# Substitutions in a minibinder against a Flavobacteriaceae Dabb family protein

The target is a Dabb family protein from Flavobacteriaceae, or possibly one domain of it: MKVDSNNFEPTFVHNVYFWLKNPNSEDDKKVFKTSLRKFLDASKYANTNFIGVAPNATRDVVDGSFTFSLLVSFTSVENQQKYQDEEAHLTFIEESAHLWDKVVVYDSTTI

The starting binder is: QSAAELARLARGYESAVSGHRAIGMDAERDLRELRRLLIMVARRGSREYVRQFERLYRRLMREVARVI

All structures and binding outcomes here are computed predictions, not measurements.

## Round 1: S18→D

What does S18→D do in the binder's first helix?

Predicted affinity stays about level, so the starting design remains the running best. The model cannot place either version reliably on the target, leaving the added negative charge without a clear partner.

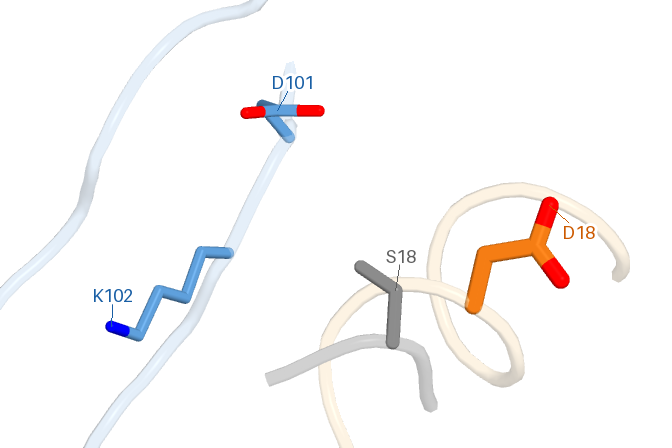
S18→D near target D101 and K102, with the old side chain gray, the new one orange and target residues blue. Dashes in these pictures mark polar contacts in a single prediction; the text counts only contacts that most of the models share.

## Round 2: S15→V

How does S15→V fare in the same helix?

The design is about as likely to bind, by the model, and serine stays. The nonpolar valine rests against target W100 and D101, but this contact brings no evident advantage.

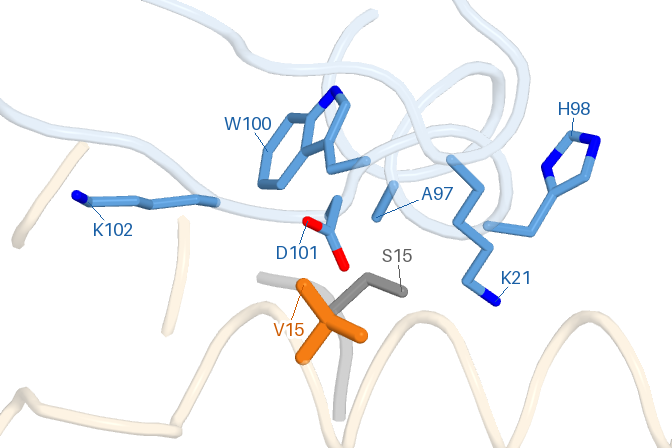
S15→V with target K21, A97, H98, W100, D101 and K102.

## Round 3: R62→F and A65→H

What follows from R62→F and A65→H in the binder's third helix?

The pair makes a poorer predicted binder and is dropped. It removes a positive charge and adds rings, but with no dependable placement before or after, contacts cannot explain the loss.

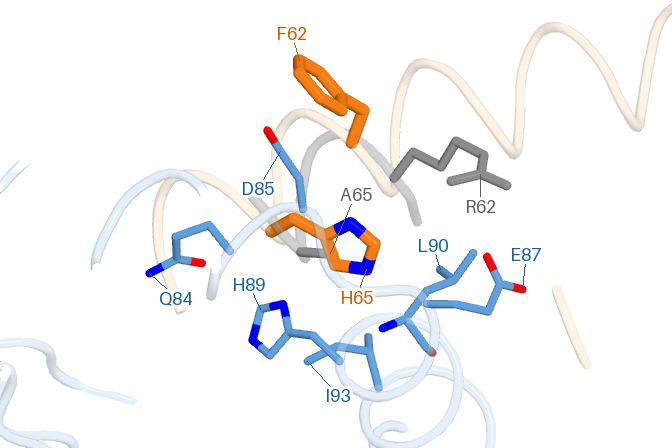
R62→F and A65→H with target Q84, D85, E87, H89, L90 and I93.

## Round 4: S18→D and E54→Y

What happens when S18→D comes with E54→Y in the third helix?

Predicted affinity rises, and this becomes the running best. Neither new residue touches the target consistently, so direct contacts offer no explanation. Since S18→D alone changes little, E54→Y probably matters, by itself or together with the aspartate.

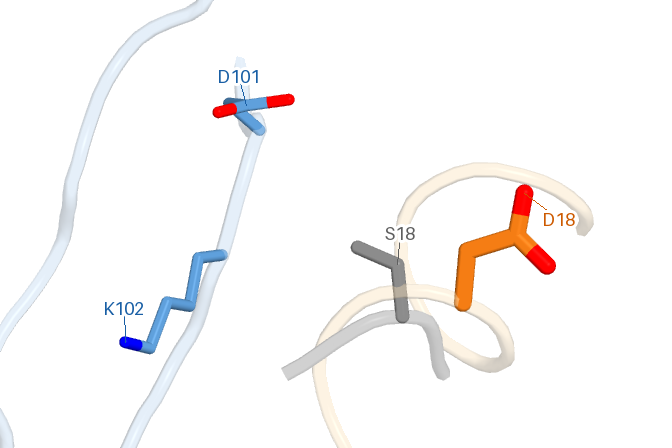
S18→D beside target D101 and K102.

## Round 5: R58→K and R66→Y

How does the design respond to R58→K and R66→Y in the third helix?

It is inferior by the score, so both arginines stay. Binder R58 forms salt bridges with target E87 and E94 and lies against L90, while binder R66 grazes target Q84 and D85. The variant has no reliable placement. Lysine's shorter reach may contribute, but the substitutions cannot be separated.

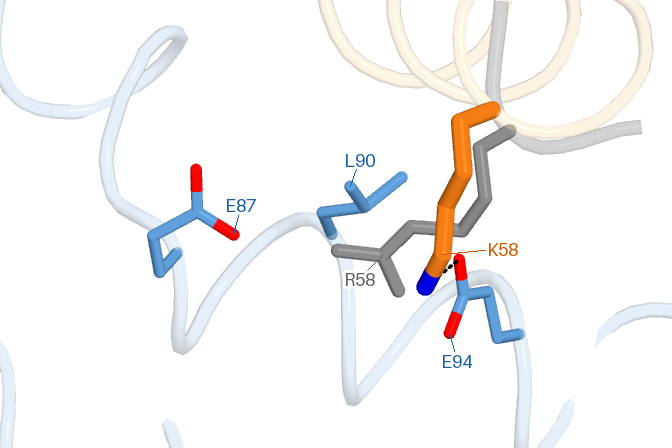
R58→K with target E87, L90 and E94.

## Round 6: G12→R

What is the effect of G12→R in the first helix?

Predicted affinity falls. The glycine just brushes target A97 and H98, and with arginine the binder's placement becomes uncertain. There may be too little room here for a long, charged side chain.

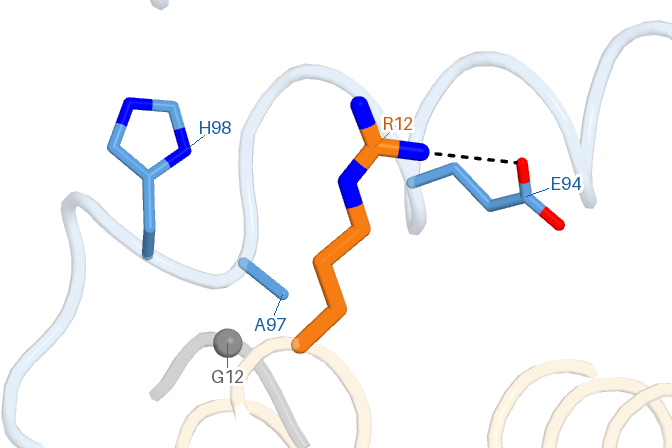
G12→R with target E94, A97 and H98.

## Round 7: G19→V

What does G19→V do further along that helix?

It brings a large predicted gain and joins the running best. Glycine makes a backbone hydrogen bond with target V103, whereas valine nestles against target A97 and W100, plausibly burying nonpolar surface that glycine cannot cover.

The binder also shifts. Its D18 gains a salt bridge with target K21 and its A22 meets target W100, while its R8 and S15 let go of target H98 and K21, respectively.

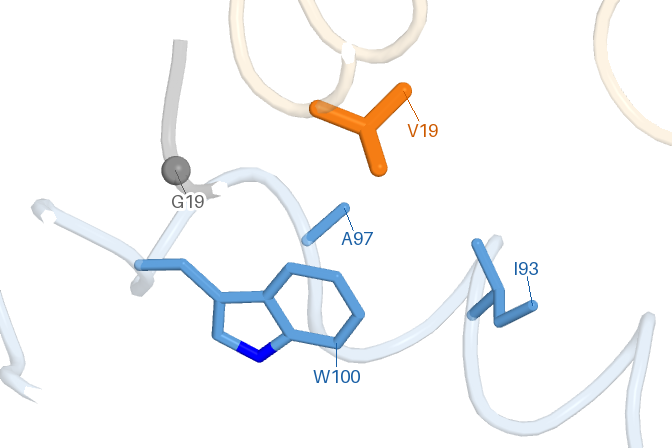
G19→V with target I93, A97 and W100, the old binder laid onto the new pose.

## Round 8: R62→E

How does the charge reversal R62→E fare?

Predicted affinity is essentially unchanged, and arginine stays. Binder R62 pairs with target E87 and leans on L90, which glutamate only skims. Binder R58 picks up those contacts, perhaps compensating, although binder R66 loses its salt bridge with target D85.

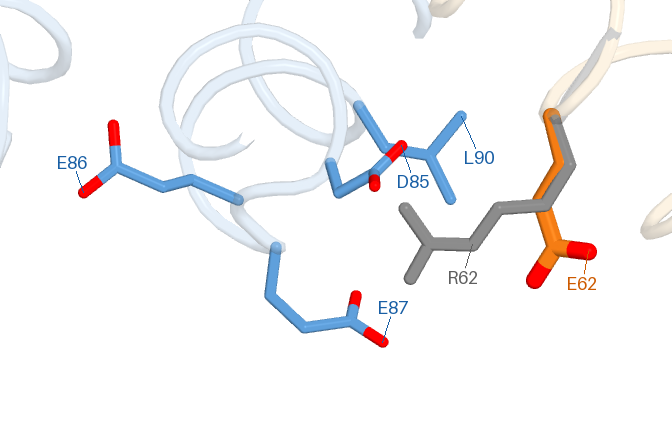
R62→E with target D85, E86, E87 and L90.

## Round 9: R21→K

What comes of R21→K in the first helix?

The variant is less likely to bind, by the model. Although close to the positive target K21, arginine forms a salt bridge with target D101 and hydrogen-bonds to its backbone. Lysine holds no lasting contact, and the binder moves, taking its V19 off target A97 and W100. Charge alone seems unable to replace arginine's reach and hydrogen bonding.

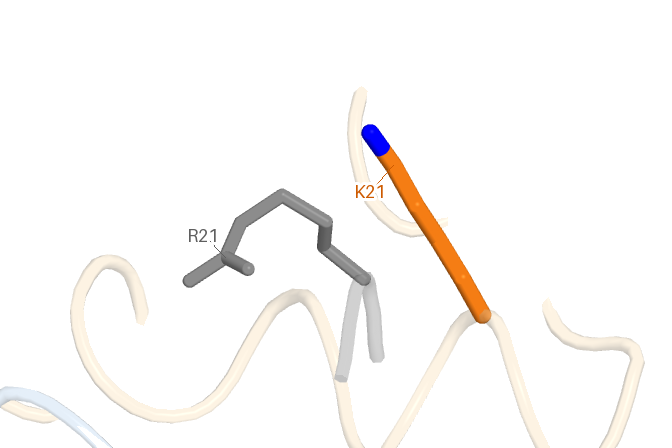
R21→K, with the old binder superimposed on the new pose.

## Round 10: S15→G

What happens when S15→G removes a side chain?

Predicted affinity falls sharply. Serine only brushes target E94 and A97, and glycine, in a shifted pose, brushes K21, W100 and D101. Binder D18 loses its salt bridge and V19 its packing. Glycine's flexibility may unsettle the helix that carries them.

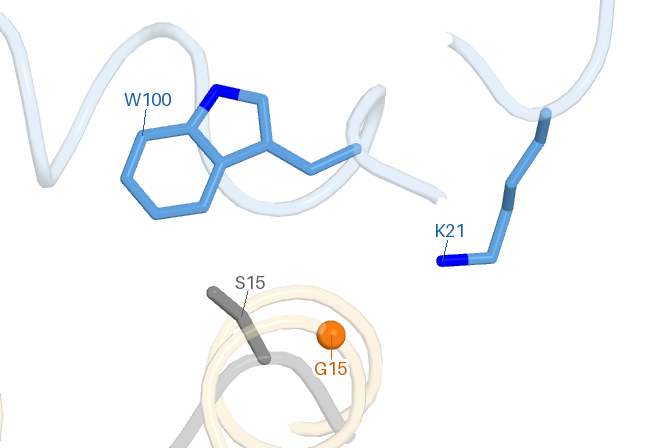
S15→G with target K21 and W100, the old binder laid onto the new pose.

## Round 11: A65→W

How does A65→W fare in the third helix?

It makes a much poorer predicted binder. Alanine hydrogen-bonds through its backbone to target H89. Tryptophan presses against target L90 and I93, but binder R62 loses target E87 and L90, and binder V64 loses target I93. The large ring appears to displace its neighbors.

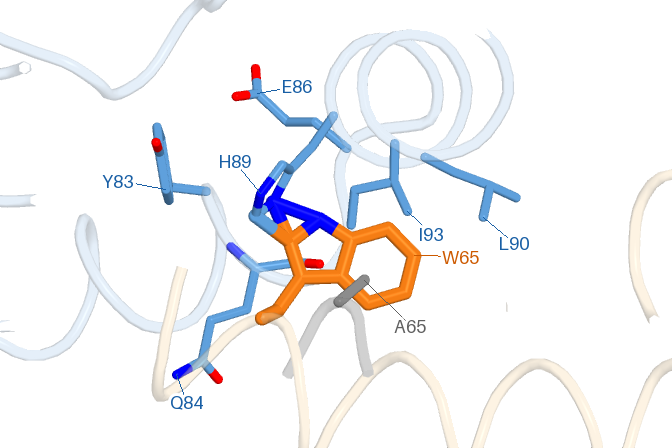
A65→W with target Y83, Q84, E86, H89, L90 and I93.

## Round 12: A22→V

What does A22→V do in the first helix?

The result is a large predicted loss. Alanine sits against target W100 and K102, with a backbone hydrogen bond to V103. Valine keeps none of this, and the binder shifts. Its branched side chain may prevent the backbones from approaching closely.

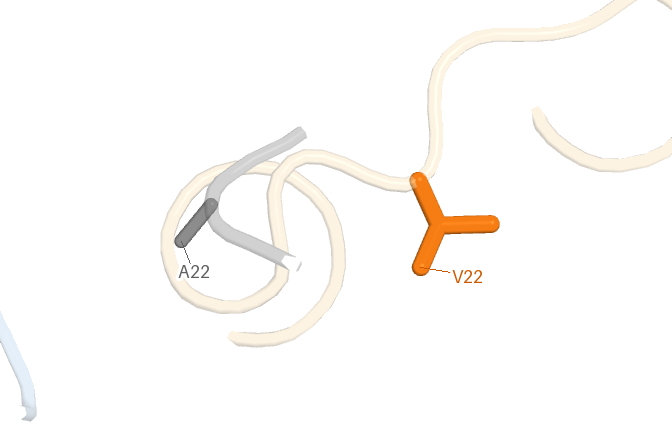
A22→V, with the old binder overlaid on the new pose.

## Round 13: A22→W and A65→W

What happens with A22→W and A65→W together?

The design is far inferior by the score. In a shifted pose, binder W22 has no stable contact, while binder W65 reaches target I93, W100 and V103. The binder's D18 salt bridge and V19 packing disappear. A65→W is already costly alone, so the share due to A22→W is unclear.

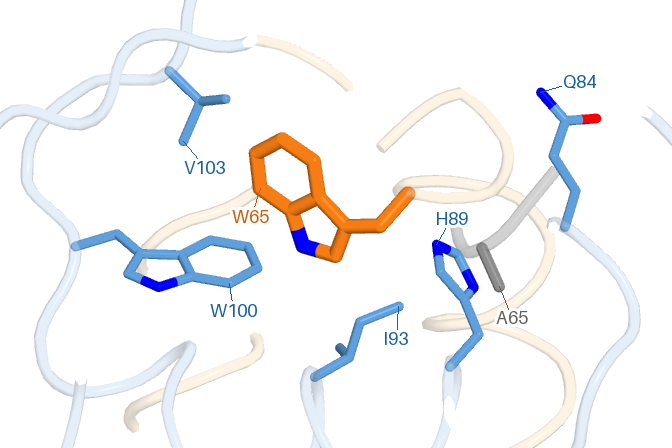
A65→W with target Q84, H89, I93, W100 and V103.

## Round 14: I23→P and R62→Q

How do I23→P and R62→Q affect the design?

Predicted affinity drops steeply. Proline loses isoleucine's packing against target V103, glutamine gives up the salt bridge to target E87, and the pose changes. Proline disrupts helices and position 62 tolerates glutamate, so I23→P is the likelier cause, though it is not tested alone.

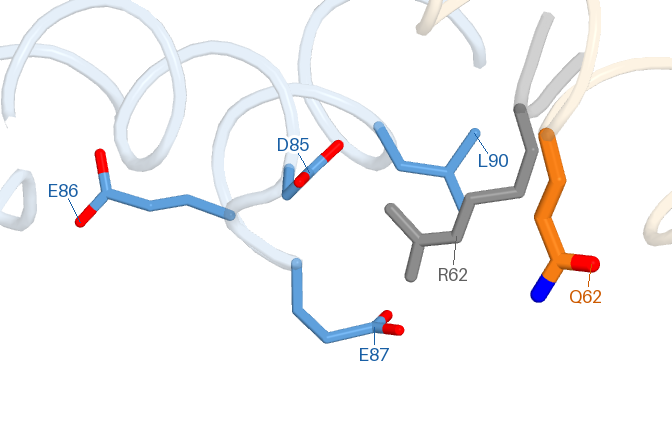
R62→Q with target D85, E86, E87 and L90.

## Round 15: A22→S

What does adding a hydroxyl through A22→S do?

It gives a poorer predicted binder, though the loss is smaller than with valine. The binder moves, and serine retains none of alanine's contacts with target W100, K102 and V103. Small size seems insufficient, perhaps because a hydroxyl is costly to bury.

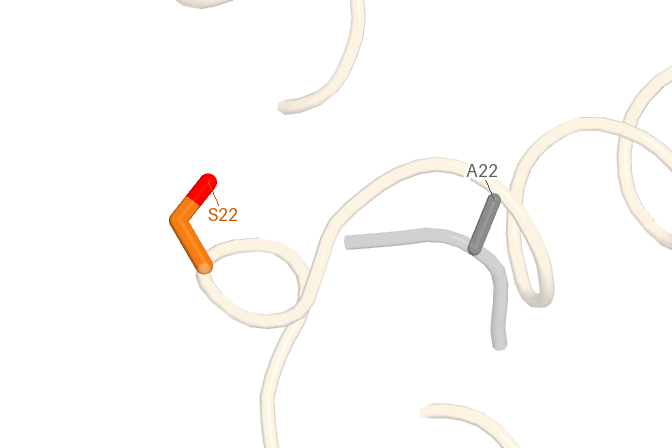
A22→S, with the old binder laid onto the new pose.

## Round 16: A65→Y and I68→S

What follows from A65→Y with I68→S at the binder's tail?

The variant is far less likely to bind, by the model. Binder I68 fits against target I93, W100 and V105, and its backbone hydrogen-bonds to target H14. The variant cannot be placed reliably. Lost nonpolar packing, crowding at position 65, or both could be responsible.

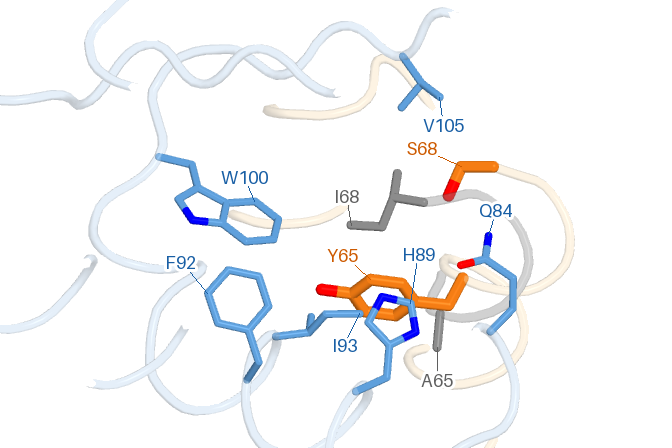
A65→Y and I68→S laid onto the earlier pose, with target Q84, H89, F92, I93, W100 and V105.

## Round 17: A22→Y

How does A22→Y fare?

It causes a large predicted loss. Tyrosine finds no steady partner in place of alanine's contacts, and the shifted binder loses the bridge from its D18 to target K21. The space beside target W100 appears too tight for a ring.

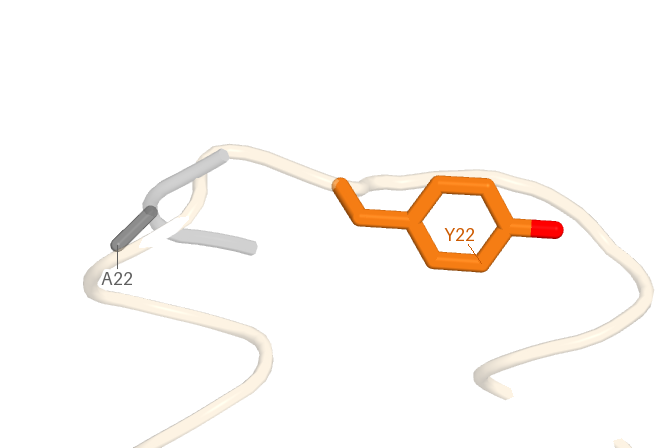
A22→Y, with the old binder superimposed on the new pose.

## Round 18: S15→R

What is the effect of S15→R?

It makes a better predicted binder and becomes the running best. Where serine hardly reaches target E94 and A97, arginine lies along E94 and hydrogen-bonds to its backbone. A long side chain with a hydrogen-bonding tip probably supplies what serine, glycine and, in the starting design, valine cannot.

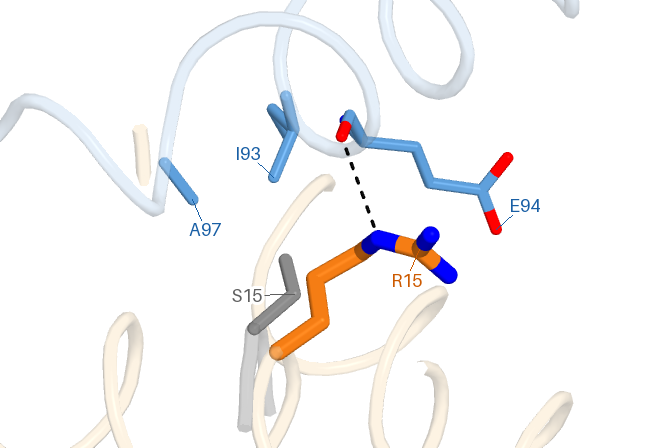
S15→R with target I93, E94 and A97.

## S15→R, S18→D, G19→V and E54→Y together

The best design overall carries these substitutions, has a confidently modeled interface and is a far better predicted binder than the start: QSAAELARLARGYERAVDVHRAIGMDAERDLRELRRLLIMVARRGSREYVRQFYRLYRRLMREVARVI

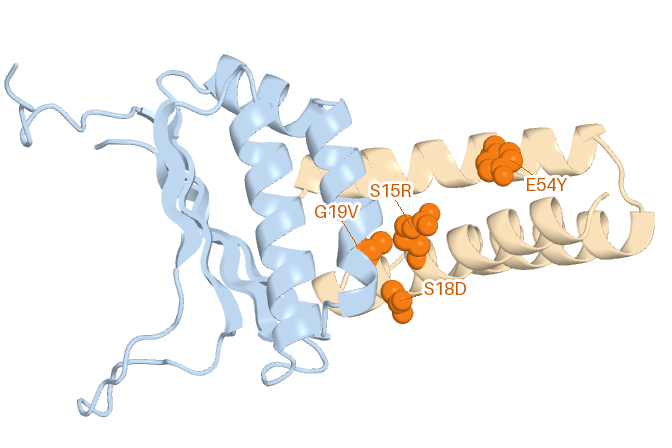
The final complex, with the target pale blue, the binder pale orange and side chains that differ from the start as orange spheres.

## What this target wants from a binder

The predictions favor close nonpolar packing around target W100. On the binder's first helix, V19 covers target A97 and W100, and I23 meets target V103. Binder position 22 favors alanine, which appears small and nonpolar enough to allow a backbone hydrogen bond to target V103. At the binder's other end, V64 and I68 cover target I93, with I68 also reaching target W100 and V105.

Around this patch, the predictions favor polar partners: binder R15 and Y57 for target E94, binder D18 for target K21, binder R58 and R62 for target E87, and binder R66 for target D85. Position 62 tolerates glutamate. Arginine is preferred over lysine at binder position 21, although its bridge to target D101 is absent from the final model. Binder Y54 is retained without a contact to explain it.

The predictions argue against larger or polar residues at binder position 22, rings at 65, glycine at 15 and arginine at 12. Proline at 23 and serine at 68 are also suspect, though each is tried only alongside another substitution.